# Tuning a nanobody against a gamma carbonic anhydrase family protein

The target was a gamma carbonic anhydrase family protein from Brevibacillus.

Target sequence: MKYILADKKPTVSPTAYIAPGANIIGDVAIDEYASVWFNAVLRGDTQGIRIGRGSNVQDGTVIHVDSRYPTVIGSDVTIGHSAIVHGCTIADRVIVGMGSIIMDGAVIGEHTIIGSGTVIPAGKTYPPGVLILGSPGKVIRDLTPEEIEKIVISAQIYKDRGIQYRSDLQQIEA

Starting nanobody, numbered sequentially along the chain: DVQLQESGGGLVQAGGSLRLSCAASGSFSDFDAVGWWRQAPGKEREFVARIFISGNITLADSVKGRFTISIDSAENTLALQMNRLKPEDTAVYYCFAFLGDYYWGQGTQVTVSS

Here is the predicted structure of the unmutated complex.
């Protein structure tokens, strides 16, 4: 479902995939080949939400904003299931592991993996190319070349899946 | 568990060609991506080529125009055709399959003499 909130209207690229059960409210921009999956909630009421080219927002994830901080997500980002992404900036080619919480004002550098269940504290800036784990999230090490390519693979898989679901998914009555 | 086995490695003169093969215990269509990495002595493992289940192919810049990746559906084998080989292509070549994470073969040595 897409919702207009007063003068704030979602802008969704024709090549993006929005799954049934996803809710997109207000000032939300979704770029080419991006995807938003089942039961995700993107609410751009007090600030805007931007989802870059080829990024995926997986099932049950909540993206919201703060009155001072939009949520800006770069290109080819994977946001795993049931994450909370709130008022932060995520650069290109990042994996946000399922169940992670990213708080207002945080900045995540490119080519980074945030492990499942990680809590990123408000206002914290993380360098590119690292593995972040824990609560509070800490830089554990640099990523290996294989891990950097895993980010690329993950994004491509979801671009392809969005194309498939757009043509092949049918609702069953009964 | 997934088992991958490479073959076709060996010694070849610069400018020559080799064809690597990878056999899998299951169908390659069960994976989101399959392909090849390589590791030269004293260096980190390096991406070479992959095929996504969608049919999309990606090659590393260092091998574009020289290497070709394909799947033989009848034989259920993954192949890497390597042409115009250079000494810097000397490495152990690993087959991989990807489903949530990497599954690796044991590797096959390719040595390109000058």
């Amino acid at each position: 479902m897409k919702y207009i909130l007063a003068d704030k209207k979602p802008t969704v690229s024709p090549t993006a995939y929005i799954a049934p059960g996803a809710n997109i409210i207000g000032d939300v921009a979704i770029d080419e080949y991006a995807s938003v999956w089942f039961n995700a909630v993107l609410r751009g009421d007090t600030q805007g939400i931007r989802i870059g080219r080829g990024s995926n927002v997986q099932d049950g994830t909540v993206i919201h904003v703060d009155s001072r901080y939009p949520t800006v997500i770069g290109s080819d980002v994977t946001i795993g299931h049931s994450a909370i992404v709130h008022g932060c900036t995520i650069a290109d080619r990042v994996i946000v592991g399922m169940g992670s919480i990213i708080m207002d004002g945080a900045v995540i550098g490119e080519h980074t993996i945030i492990g499942s269940g990680t809590v990123i504290p408000a206002g914290k800036t993380y360098p590119p190319g690292v593995l972040i784990l824990g609560s509070p999230g800490k830089v554990i090490r640099d990523l290996t070349p294989e891990e950097i390519e895993k980010i690329v693979i993950s994004a491509q898989i979801y671009k392809d899946r969005g194309i498939q679901y757009r043509s092949d998914l049918q609702q069953i009555e009964a | 568990d997934v088992q991958l086995q490479e073959s076709g490695g060996g010694l070849v003169q610069a400018g020559g060609s080799l064809r690597l093969s990878c056999a899998a215990s299951g169908s390659f269509s069960d994976f989101d991506a399959v392909g090849w990495w390589r590791q030269a002595p004293g260096k980190e493992r390096e991406f070479v080529a992959r095929i996504f289940i969608s049919g999309n192919i990606t090659l590393a810049d260092s091998v574009k125009g020289r290497f070709t990746i394909s799947i033989d559906s009848a034989e259920n084998t993954l192949a890497l055709q390597m042409n115009r080989l250079k000494p810097e292509d000397t490495a152990v070549y690993y087959c991989f399959a990807f489903l949530g994470d990497y599954y690796w073969g044991q590797g096959t040595q390719v040595t390109v003499s000058s």

All structures and outcomes here came from computational prediction rather than measurement, and real binding may differ.

## CDR3 and the arginine in CDR2

The first trial made R50N+G100E+Y102G in the nanobody. R50 had formed a salt bridge with target E149, G100 had grazed target K150, and Y102 had hydrogen-bonded to the backbone of target E146. Both R50 and Y102 had also rested against target I153. The combination was predicted to be strongly deleterious. No reliable binding pose emerged, perhaps because two large contact residues vanished together.

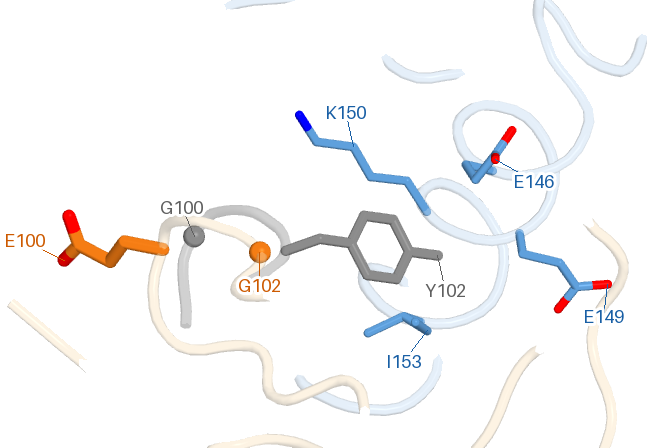
Y102G and G100E overlaid on the earlier pose near target E146, K150 and I153, with old side chains gray, new ones orange and target residues blue. Each close-up shows one of several predicted models, with close polar atoms joined by dashes; a bond that most other predictions lack is treated as absent in the text.

Next came F98L+Y102F in CDR3, where F98 had lain against target K150, I153 and I157, and Y102 against E146 and I153. This pair too was predicted to be strongly deleterious, and the nanobody's placement became uncertain. Losing either the ring at 98 or the hydroxyl at 102 could have been responsible.

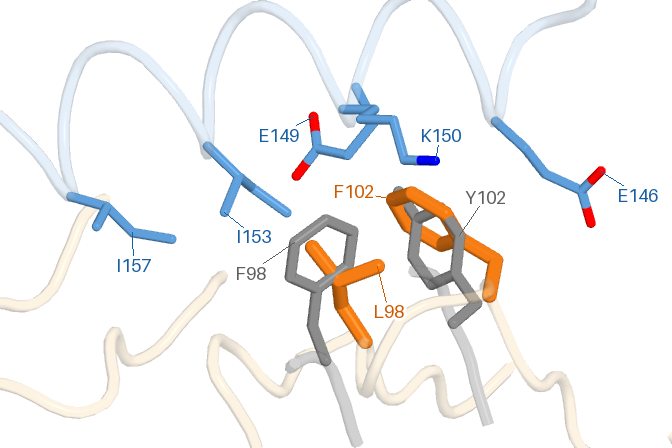
F98L and Y102F beside target E146, K150, I153 and I157.

## Position 52 and its surroundings

F52Y added a hydroxyl to a CDR2 ring that touched target I153 and Q156. Predicted to be strongly beneficial, it gave the best design so far. Tyrosine kept both contacts and also reached target I157. A ring with a polar tip may suit this mixed greasy and polar patch of helix, although no new hydrogen bond appeared for it.

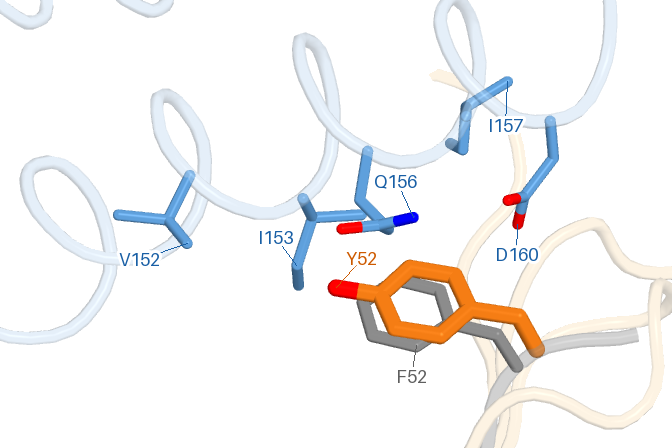
F52Y near target I153, Q156 and I157.

On that background, Y52W+N56T+Y102F changed the new tyrosine and two hydrogen-bonding residues: N56, paired with target D160, and Y102, paired with target E146. The predicted effect was highly deleterious, with no dependable pose. Tryptophan's bulk or the loss of polar contacts might explain it.

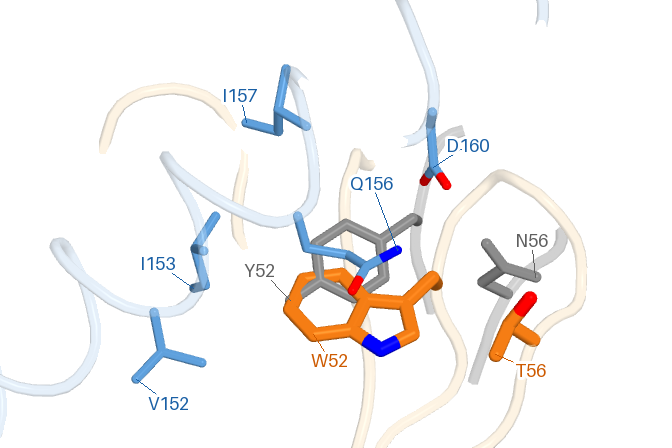
Y52W and N56T with target I153, Q156 and D160.

V34I+Y52F enlarged a CDR1 residue with no stable target contact and took the hydroxyl off Y52, which sat against target I153, Q156 and I157. Together they were predicted to be strongly deleterious. Phenylalanine kept all three contacts and nanobody R45 gained a salt bridge to target E146, so the contacts did not explain the drop, though it matched the earlier preference for tyrosine.

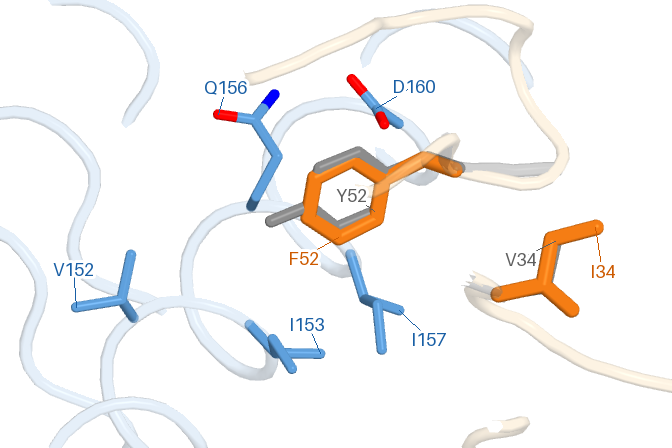
Y52F and V34I, shown with target I153, Q156 and I157.

In the best design so far, CDR1 residue D32 touched target I157 and formed a salt bridge with R161. D32L+Y52S+N56G replaced it, along with the ring at 52 and the asparagine bonded to target D160. The set was predicted to be severely deleterious. The complex could not be modelled confidently, plausibly because a charge pair, a ring and a hydrogen bond went at once.

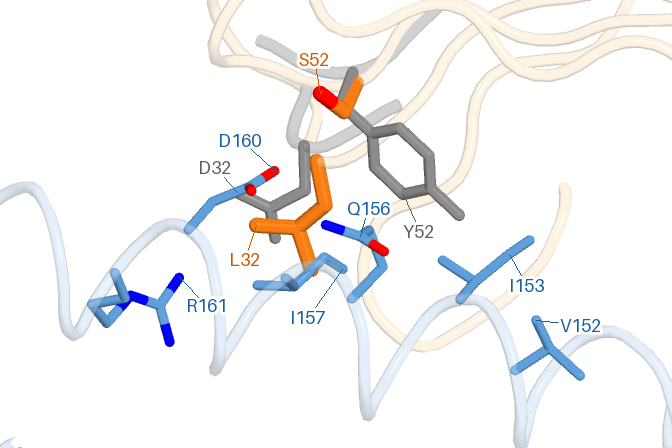
D32L and Y52S overlaid on the earlier pose near target I153, I157 and R161.

D32F+Y52F+G100S altered the same D32 and Y52, plus the glycine that brushed target K150. Again the prediction was strongly deleterious. F32 touched target I157 but could not pair with R161, F52 lost I157, and S100 stayed peripheral. A new salt bridge from nanobody D101 to target K150 apparently did not compensate.

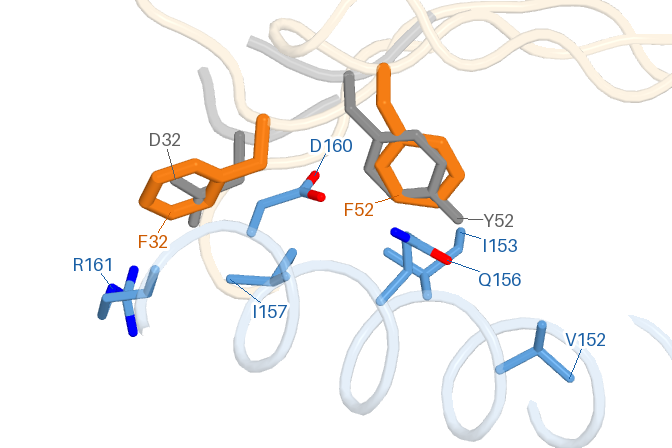
Y52F and D32F beside target I153, Q156, I157 and R161.

Y52L+F98Y changed two rings that both contacted target I153 and I157, and was predicted to be strongly deleterious. L52 reached only target Q156, Y98 kept K150 and I153, and nanobody Y102 slipped off I153. Thinner coverage of the target's two isoleucines was a likely cause.

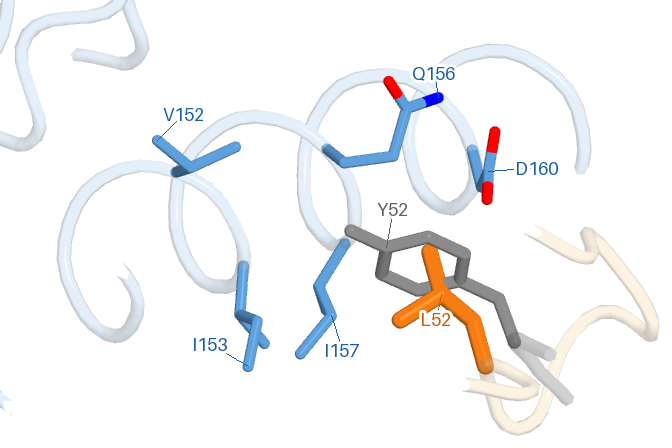
Y52L near target I153, Q156 and I157.

## The rim of the interface

D32R+N56V replaced the salt-bridge partner of target R161 and a hydrogen-bond partner of target D160. The pair was predicted to be beneficial and was carried forward with Y52. R32 still touched target I157 but put a like charge near R161, V56 settled against target Q156, and nanobody F98 lost I157. Valine's packing may have outweighed those costs, but neither substitution was tried alone.

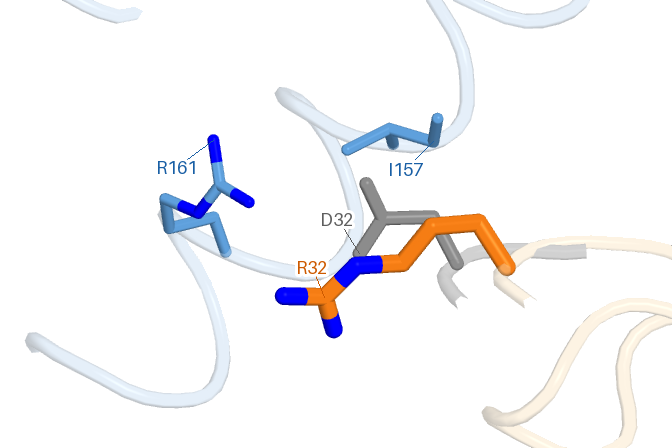
D32R beside target I157 and R161.

L99R placed a charge at a CDR3 position with no lasting target contact. It was predicted to be neutral and was not kept. Arginine found no steady partner either, which probably explained the tolerance.

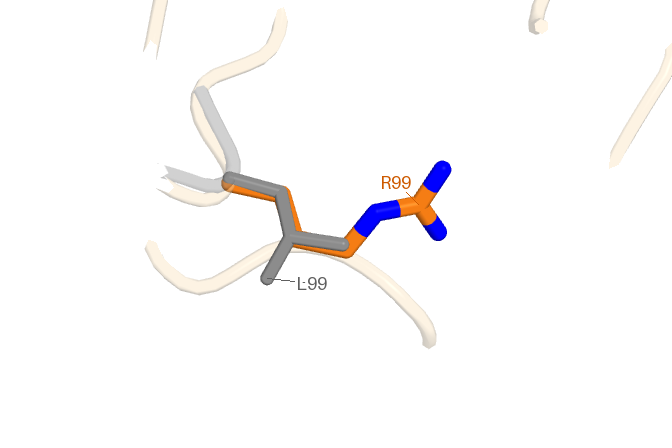
L99R, with no target residue close enough to draw.

## The aromatic residues of CDR3

G100A+Y102F enlarged the glycine beside target K150 and removed the hydroxyl from the tyrosine bonded to target E146. A strongly deleterious effect was predicted. A100 still only skimmed K150, while F102 touched target E146, E149, K150 and I153 without the hydrogen bond. Nanobody framework residues W37, E44 and F47 lost contact with target E146, P145 and E149, respectively. The bond may have helped seat the framework, though alanine could also have strained the loop.

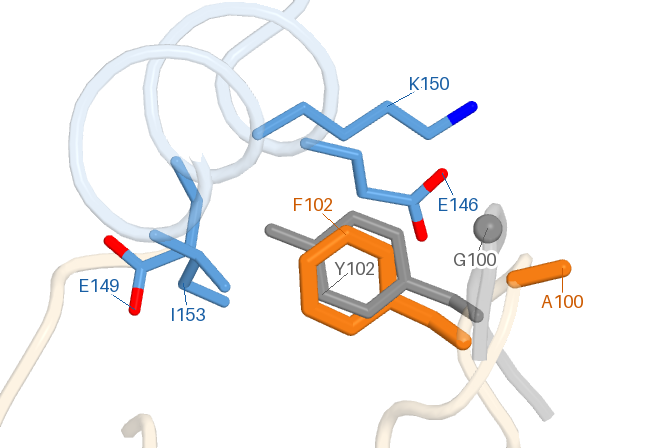
Y102F and G100A near target E146, E149, K150 and I153.

F98Y was then tried alone, on a ring that now touched target K150 and I153. The change was predicted to be neutral, so F98 stayed. Tyrosine kept both contacts and added target I157, suggesting that either ring fitted and that Y52L had been the likelier problem in their earlier pairing.

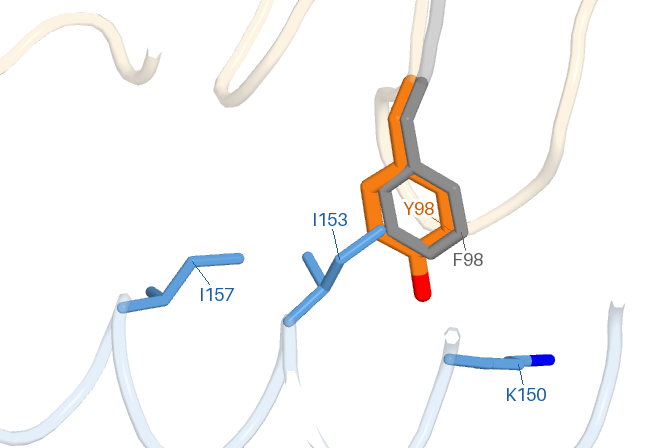
F98Y with target K150, I153 and I157.

## CDR2 against the target helix

R50K+Y102N altered the salt-bridge partner of target E149 and the tyrosine lying on target E146 and I153. The result was predicted to be strongly deleterious, with no convincing pose. Lysine preserved the charge, so arginine's flat, branched tip, the tyrosine or both probably mattered.

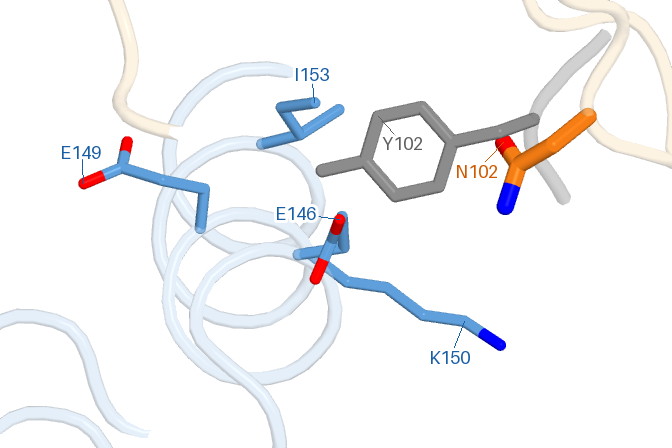
Y102N overlaid on the earlier pose near target E146, E149 and I153.

R50A+D101E shortened that same arginine and lengthened an aspartate that lightly touched target K150. This was also predicted to be highly deleterious, and the binding mode was unresolved. Losing the contacts with target E149 and I153 seemed a likelier cause than swapping one acid for another.

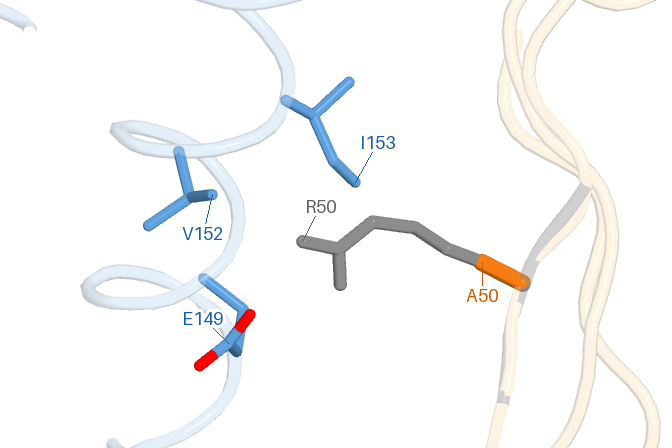
R50A overlaid on the earlier pose beside target E149, V152 and I153.

Y52R exchanged the ring, by now touching target I153 and Q156, for a long charged chain. On its own it was predicted to be strongly deleterious, leaving no trustworthy pose. Flexible arginine presumably could not reproduce tyrosine's fit against the helix.

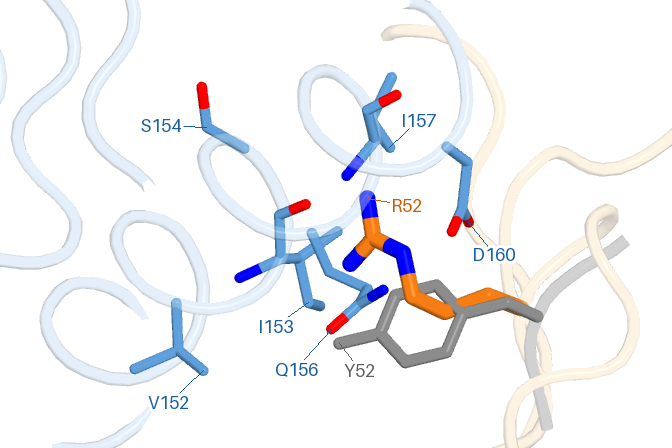
Y52R overlaid on the earlier pose near target I153, Q156 and D160.

R50Y+Y52R+V56F changed three residues that between them contacted target E149, I153 and Q156. The trio was predicted to be severely deleterious, and its placement was uncertain. The added rings evidently failed to rescue Y52R, and tyrosine at 50 could not form a salt bridge.

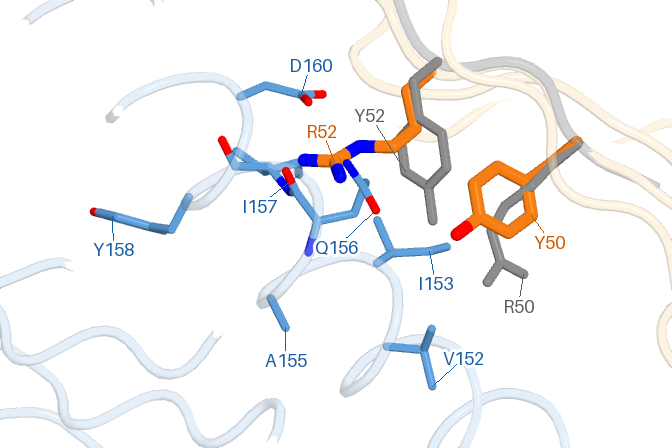
Y52R and R50Y overlaid on the earlier pose near target I153, Q156 and D160.

## Charges around the loops

R32D+I53K+L99R restored aspartate where arginine had touched target I157 near R161, and charged two hydrophobic positions that lacked steady target contacts. The combination was predicted to be beneficial and was kept. D32 touched I157 without regaining its salt bridge, while K53 and R99 found no stable partners. Relief of charge repulsion or a more polar surface may have helped, but the contacts could not settle which.

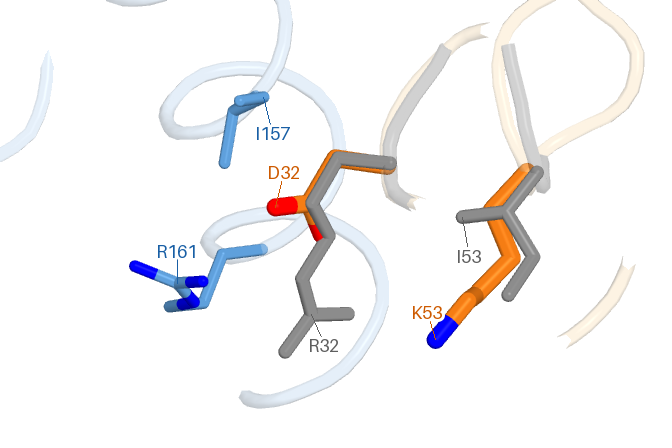
R32D and I53K, shown with target I157 and R161.

## What this target wants from a binder

The best design overall carried F52Y+I53K+N56V+L99R. That set was predicted to be strongly beneficial relative to the start, with a confidently modelled interface.

Final sequence: DVQLQESGGGLVQAGGSLRLSCAASGSFSDFDAVGWWRQAPGKEREFVARIYKSGVITLADSVKGRFTISIDSAENTLALQMNRLKPEDTAVYYCFAFRGDYYWGQGTQVTVSS

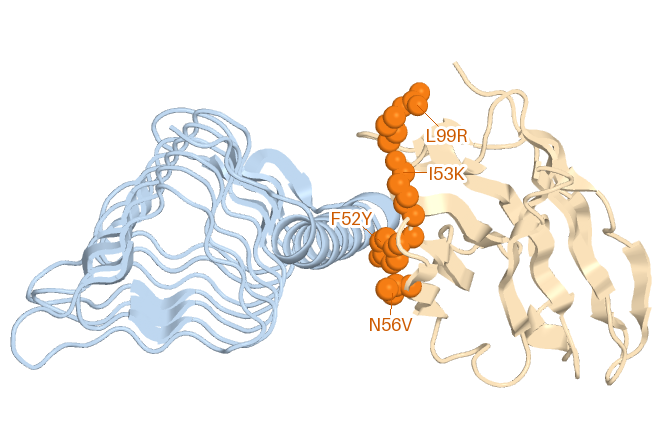
The final complex, with the target pale blue, the nanobody pale orange and side chains differing from the start as orange spheres.

The predictions favored surrounding target I153, on the helix spanning P145 to D160, with four large nanobody side chains. These were arginine at 50, paired with target E149; tyrosine at 52, also touching target Q156; phenylalanine or tyrosine at 98; and tyrosine at 102, bonded to the backbone of target E146. Framework residues W37, E44, F47 and W104 covered the start of the helix, while nanobody S54 hydrogen-bonded to target D160 and nanobody D101 paired with target K150.

The rim allowed more freedom, with aspartate or arginine at 32, valine at 56, and positive charges at 53 and 99 all appearing in favored designs. The predictions argued against replacing R50, Y52 or Y102, even conservatively, although R50 and Y102 were only ever changed alongside other residues.